The target is phosphoribosyl-AMP cyclohydrolase from Burkholderia lata.

Target sequence: MNTETNALPAWLDKVRWDDNGLVPVIAQEASTNDVLMFAWMNREALAKTIETQRAVYYSRSRKRLWFKGEESGHVQHVHEVRLDCDEDVVLLKVEQVSGIACHTGRHSCFFQKFEGTVDNGDWVAVEPVLKDPEHIYK

Starting minibinder: SPEEEDEEDVLEIGYLAEQELRSKGLSKKEAKWHAKNMKENMRSLARVARRNGKNRAETRAAVAELAERQAIPIIAYKIRADLEEKYLGIPHHQ

Folding the sequences together gives this model.
Amino acid sequence: MNTETNALPAWLDKVRWDDNGLVPVIAQEASTNDVLMFAWMNREALAKTIETQRAVYYSRSRKRLWFKGEESGHVQHVHEVRLDCDEDVVLLKVEQVSGIACHTGRHSCFFQKFEGTVDNGDWVAVEPVLKDPEHIYK
Amino acid sequence: SPEEEDEEDVLEIGYLAEQELRSKGLSKKEAKWHAKNMKENMRSLARVARRNGKNRAETRAAVAELAERQAIPIIAYKIRADLEEKYLGIPHHQ
Repeated sequence: MNTETNALPAWLDKVRWDDNGLVPVIAQEASTNDVLMFAWMNREALAKTIETQRAVYYSRSRKRLWFKGEESGHVQHVHEVRLDCDEDVVLLKVEQVSGIACHTGRHSCFFQKFEGTVDNGDWVAVEPVLKDPEHIYK
Repeated sequence: SPEEEDEEDVLEIGYLAEQELRSKGLSKKEAKWHAKNMKENMRSLARVARRNGKNRAETRAAVAELAERQAIPIIAYKIRADLEEKYLGIPHHQ
């Protein structure tokens, strides 16, 4: 990445960043097409993801880059980066180290399924905890 | 009561799932830990099923399906972890 000029490559301008300079990101497991998680990137995060071929997100709560799996070792190796038809959503095709993408110890953050009717339904966890989350961030 | 019936079915199905996990190579401790977590999800499903007018048999069938669907990725994760430890030297603590 060029550190001197307008620092970041021109291809980033293809993306329709929102008013906060962010783009929503879907991470999908390349081998299964399972949706793993939803997150956000800014320009720097997307550039870093391409550069390193590992998923780097932007943490809205911490207001900084989030190198996915840096602490847990559960990194996401990026196989493909795709932009949607309206150019306002990014899709990552990843290999999820450990198969655990969620801080809860589950494969996917989308583990709650709506069951029942609109009047009598509720969210039910339908994905197992694969590893005790207390043992993920040693 | 429906709640007592469903708890009886959850405990039975949870025990069977625990035994299946052990038969696939999980330790007694690992299988018990997973079965405990699986049963919590099954109780949640049973409550929603009853609230939606399902009878005991329908509720039991849904709970059993959920147990099977939870067991599959647990077993797959165990197999992968065992292979990584055996052939790649990557320790997996439990």

None of these binders was made or assayed; all structures and binding effects are computed predictions.

## Mutant 1

Per the model, His34→Tyr + Gln70→Asn + Pro73→Glu probably enhanced recognition of the target relative to the starting design. Binder Tyr34 stayed against target Leu130 and added a hydrogen bond to its backbone. Binder Asn70 bonded to the backbone of target Val126, which the glutamine had only grazed. Binder Glu73, like the proline, rested on target Pro128, but brought a negative charge near target Glu127. The new bonds, including others from binder Asn41 and Arg80, may have outweighed that repulsion. This mutant became the baseline.

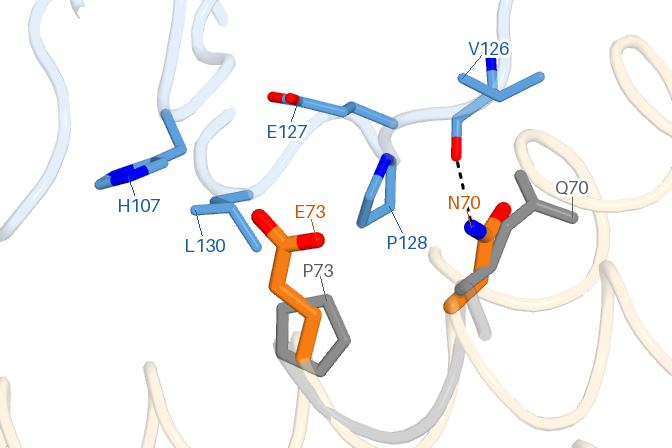
Pro73→Glu and Gln70→Asn, with old side chains in gray, new ones in orange, and target residues including Val126, Glu127 and Pro128 in blue. These views use one predicted model apiece and draw its polar contacts as dashes; the discussion ignores those that don't recur across predictions.

## Mutant 2

When Asn41→Gln + Ala49→Leu was introduced, the predicted complex was about as tight as before. The hydrogen bond from binder position 41 moved from the backbone of target Glu127 to that of Ala125, and the leucine reached target Glu115. Polar contacts lost by binder Asn70 and Arg80 may have offset any gain. The baseline stayed.

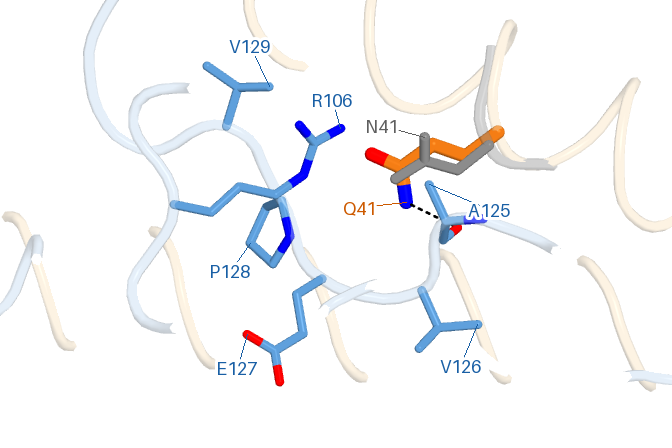
Asn41→Gln beside target Ala125, Val126 and Glu127.

## Mutant 3

With Glu73→Arg, predicted binding was slightly enhanced. The arginine, on helix 3, replaced the repulsion with salt bridges to target Glu127 and Asp34. It also hydrogen-bonded to target His107 and lay against that ring, Pro128 and Leu130. A long, positive side chain seemed to suit this acidic patch, and it was carried forward.

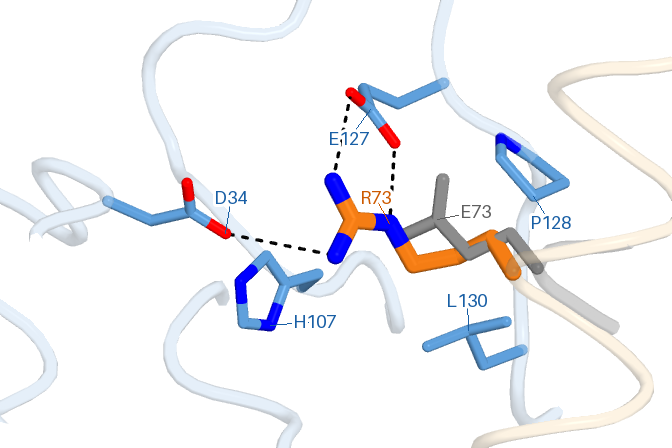
Glu73→Arg among target Asp34, His107 and Glu127.

## Mutant 4

The model suggested that Trp33→Phe + Tyr34→His probably impaired recognition. On helix 2, the phenylalanine still met target Val129 and Asp132, while the histidine stayed on target Leu130 but bonded to the backbone of Val129 instead. The smaller rings may have covered this loop less well, though their effects could not be separated. Neither was kept.

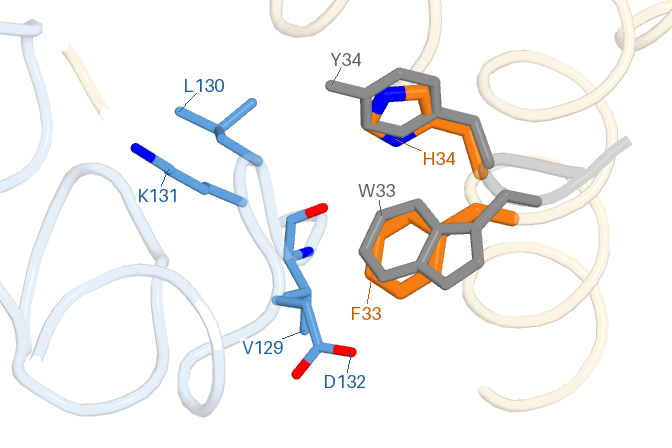
Trp33→Phe and Tyr34→His along target Val129 to Asp132.

## Mutant 5

Once Tyr34→His + Asn41→Glu + Asn70→Gln was introduced, the modelled complex was far weaker. These positions gave up their hydrogen bonds to the backbone of target Leu130, Glu127 and Val126, respectively. A new salt bridge from the glutamate to target Arg106 apparently could not make up for releasing so much of the loop's main chain, and the baseline stood.

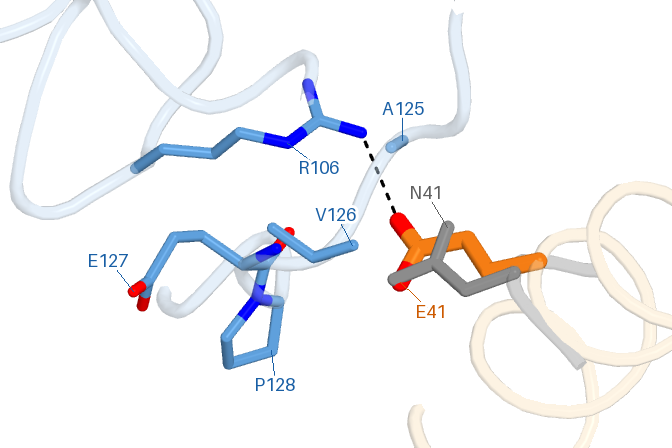
Asn41→Glu with target Arg106, Ala125 and Glu127.

## Mutant 6

For Asn41→Met + Ala57→Lys + Ile79→Ala, computed binding was diminished. The methionine spread along target Ala125 to Pro128 but could not replace the amide's bond to the Glu127 backbone. Binder positions 57 and 79 made no lasting target contact before or after, although they might have affected the binder's own fold. The mutant was dropped.

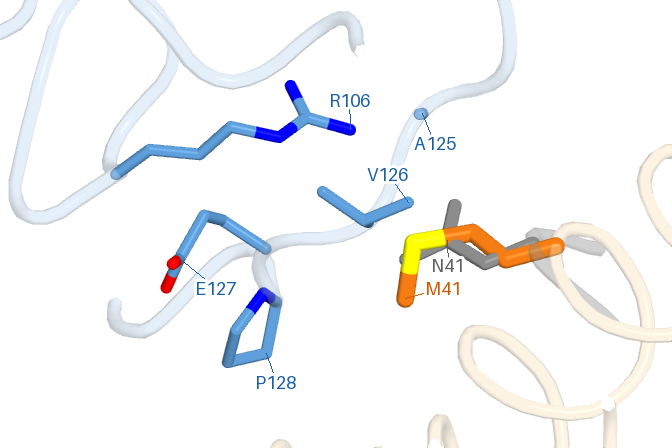
Asn41→Met alongside target Ala125 to Pro128.

## Mutant 7

According to the model, Trp33→Lys + Tyr77→Gln probably impaired recognition. The lysine lost the tryptophan's hold on target Val129 and Asp132. The glutamine, on helix 3, bonded to the backbone of target Ser98 and still touched Leu130, but no longer reached Ile100. Both aromatic rings had covered hydrophobic target side chains, a job that flexible polar residues presumably did less well. The baseline was retained.

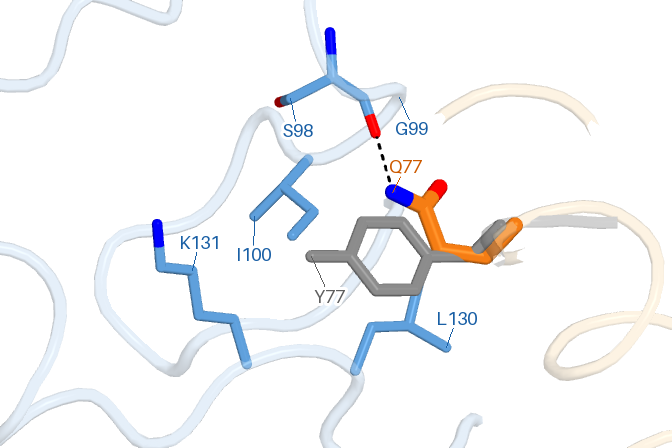
Tyr77→Gln near target Ser98, Ile100 and Leu130.

## Mutant 8

When Asn41→Phe + Val48→Leu went in, the predicted complex was weaker. The phenylalanine lay on target Ala125 and Pro128 without the bond to the Glu127 backbone, again hinting that position 41 needed a polar group. The leucine kept the valine's contacts with target Glu115, Gly121 and Val124 and added Asp122, so it showed no obvious defect. Both mutations were set aside.

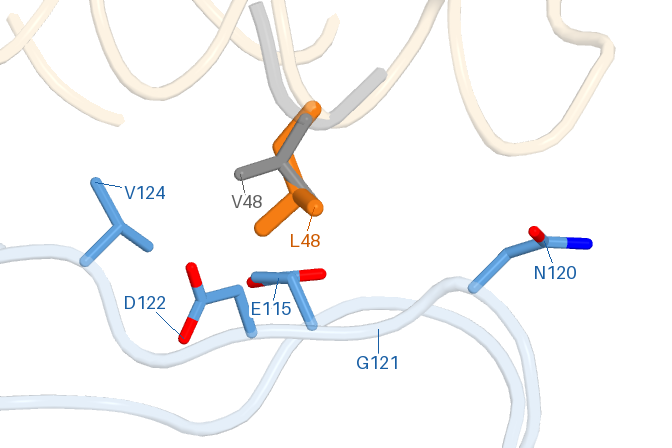
Val48→Leu with target Glu115, Gly121, Asp122 and Val124.

## Mutant 9

In the Asn37→Tyr + Asn52→His mutant, predicted binding was diminished. The tyrosine settled onto target Val129, which the asparagine had scarcely reached. The histidine remained against target Gly116 and Asn120 but lost the hydrogen bonds to Thr117 and the Asn120 backbone. The small amide probably fitted this loop in a way the ring could not, and the baseline was unchanged.

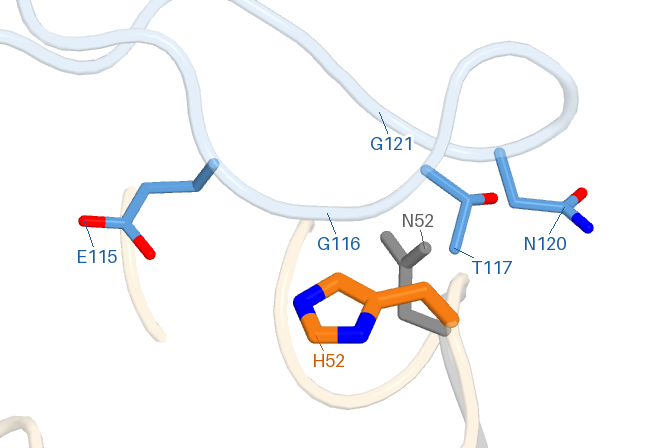
Asn52→His beside target Gly116, Thr117 and Asn120.

## Mutant 10

Per the model, Trp33→Phe + Asn41→Ser probably impaired recognition. The phenylalanine kept the tryptophan's partners, while the short serine bonded to the backbone of target Ala125 rather than Glu127 and no longer packed against the alanine. Farther along helix 2, binder Leu45 and Val48 came away from target Val124, suggesting a looser fit. Neither mutation was adopted.

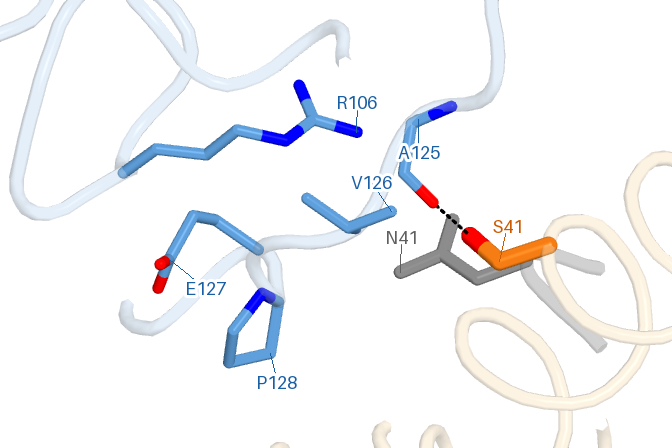
Asn41→Ser near target Ala125 and Glu127.

## Mutant 11

With Trp33→Phe + Tyr34→His + Arg73→Glu introduced, the computed complex was far weaker. The smaller rings behaved as in mutant 4. In addition, the glutamate forfeited the arginine's salt bridges and its contacts with target His107 and Leu130, and again faced the like charge of target Glu127. The steeper fall than in mutant 4 supported a preference for arginine here, and the baseline held.

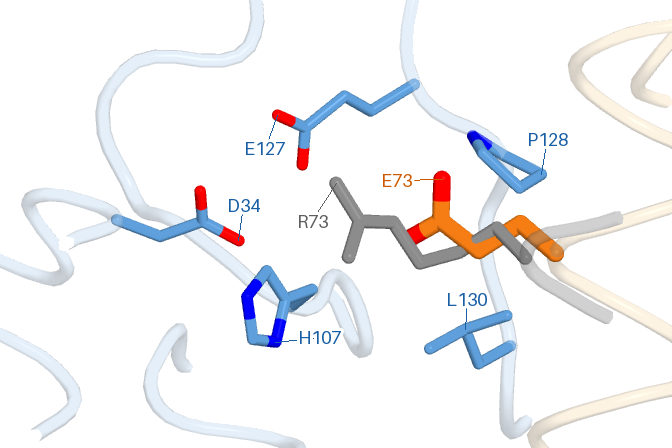
Arg73→Glu among target Asp34, His107 and Glu127.

## Mutant 12

For Asn41→Gln + Asn70→Gln, predicted binding was greatly diminished. Binder Gln41 kept the bond to the backbone of target Glu127 and reached Arg106. Binder Gln70 lost the bond to target Val126, and binder Arg73 no longer lay against target His107 and Leu130. Mutant 2 had tolerated both Gln41 and the loss of that Val126 bond, so the longer side chain at 70 may have done its harm by disturbing its neighbours. The pair was discarded.

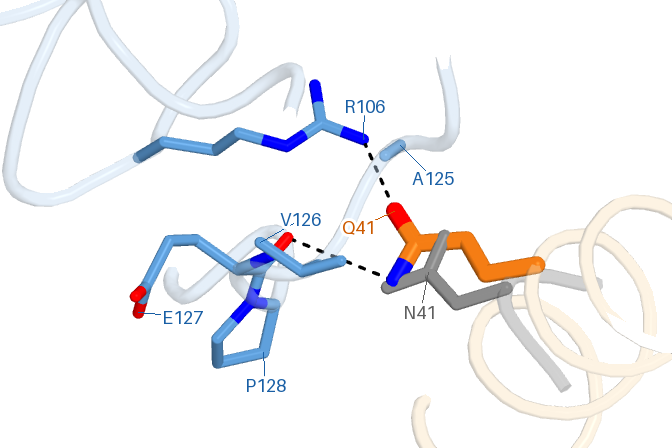
Asn41→Gln with target Arg106, Ala125 and Glu127.

## Mutant 13

By the model's account, Trp33→Phe + Ile90→Lys probably impaired recognition severely. The phenylalanine again touched target Val129 and Asp132. In the binder's terminal loop, the isoleucine had rested on target Val97, whereas the lysine only brushed it and His77. Nearby, binder His92 left target Ser98 for Ser72, Gly73 and His74. Losing a hydrophobic anchor may have let the tail shift, compounding any cost of the smaller ring. The baseline remained.

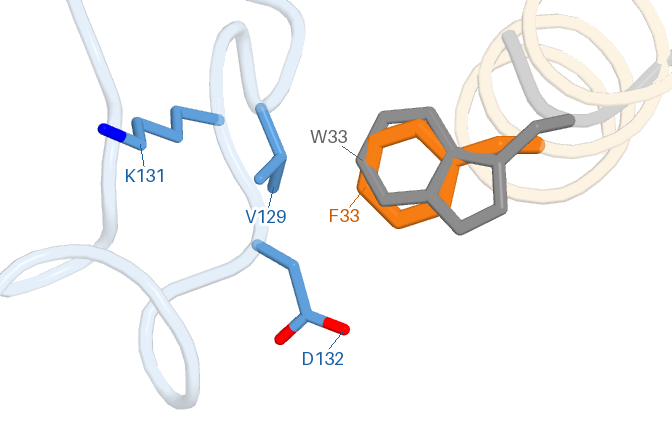
Trp33→Phe beside target Val129, Lys131 and Asp132.

## Mutant 14

When Asn41→Gln + Ala81→Ile was introduced, the predicted complex was slightly tighter. The glutamine bonded to the backbone of both target Ala125 and Glu127. The isoleucine, on helix 3, reached target Ser98, where the alanine had made no stable contact. Either mutation could have supplied the gain, which came even though binder Asn70 lost its bond to target Val126. Both entered the baseline.

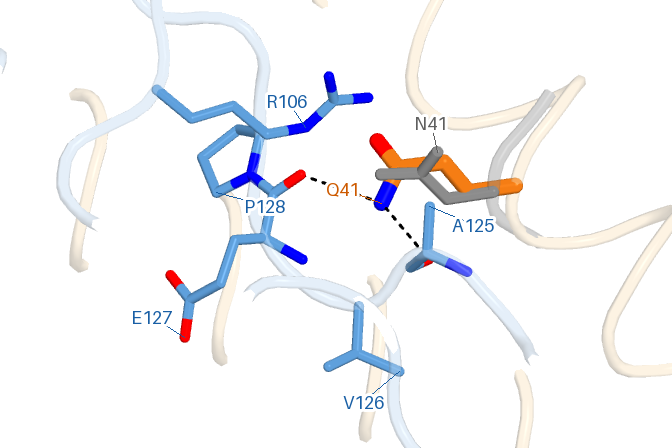
Asn41→Gln alongside target Ala125, Val126 and Glu127.

## Mutant 15

With Leu45→Tyr + Arg47→Tyr + His92→Gln, modelled binding was diminished. Binder Tyr45 added a hydrogen bond to target Glu115 and contact with Val126, while binder position 47 stayed off the interface. Binder Gln92 bonded to target Ser98, but its main chain no longer bonded to target Lys131. Binder Gln41 also lost its bonds to the target backbone, and binder Arg51 its salt bridge to target Asp122, perhaps because the bulk at 45 displaced helix 2. These mutations were not kept.

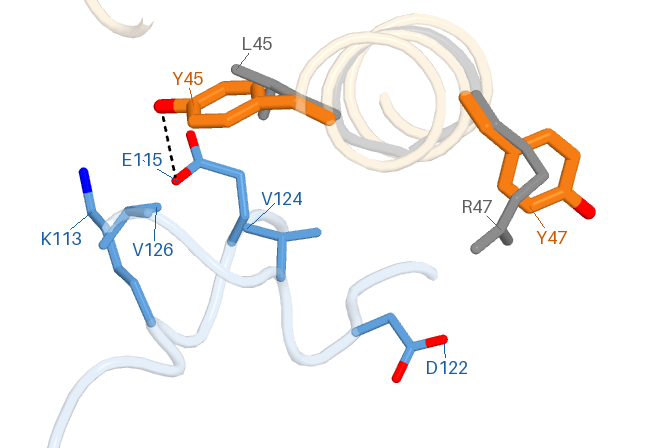
Leu45→Tyr and Arg47→Tyr with target Glu115, Asp122, Val124 and Val126.

## The final design and the target's preferences

The best design was mutant 14, which differed from the start by His34→Tyr + Asn41→Gln + Gln70→Asn + Pro73→Arg + Ala81→Ile. It was predicted to bind far better than the starting design, with moderate confidence in the modelled interface.

Final sequence: SPEEEDEEDVLEIGYLAEQELRSKGLSKKEAKWYAKNMKEQMRSLARVARRNGKNRAETRAAVAELAERNAIRIIAYKIRIDLEEKYLGIPHHQ

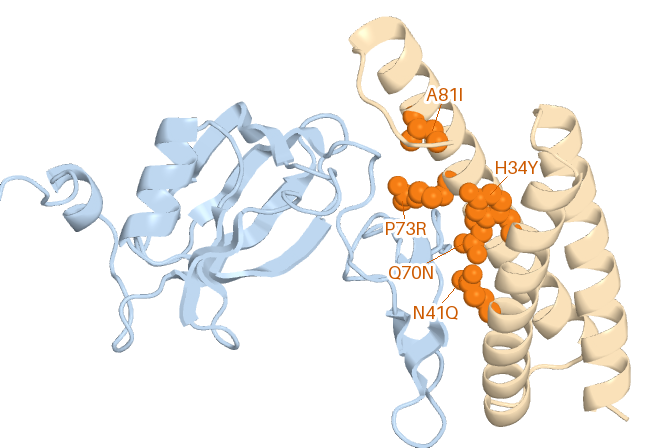
The whole final complex, with the target in pale blue, the binder in pale orange and the side chains that differ from the start as orange spheres.

The predictions favored a binder that followed the target from Glu115 to Asp132, covering its hydrophobic side chains and hydrogen-bonding to its backbone. On binder helix 2, that meant large aromatics at Trp33 and Tyr34, an amide at 41 and asparagine at 52. Binder Leu45 and Val48 supplied aliphatic contact with target Val124, and binder Arg51 paired with target Asp122.

On helix 3, the one preference isolated by a single mutation was for arginine over glutamate at 73, facing target Asp34 and Glu127. The favored design also had binder Asn70 on target Pro128 and binder Tyr77 over target Ile100 and Leu130. Binder Arg80 paired with target Glu29, while binder Ile81 and the tail's Ile90 met target Ser98 and Val97.

The predictions disfavored designs with smaller rings at binder positions 33 and 34, hydrophobic, acidic or very short residues at 41, tyrosine at 45, histidine at 52, glutamine at 70 or 77, or lysine at 33 or 90. Those mutations always came in combinations, so their individual costs remained inferences. Added contacts often brought no predicted benefit when existing bonds to the target backbone were lost along the way.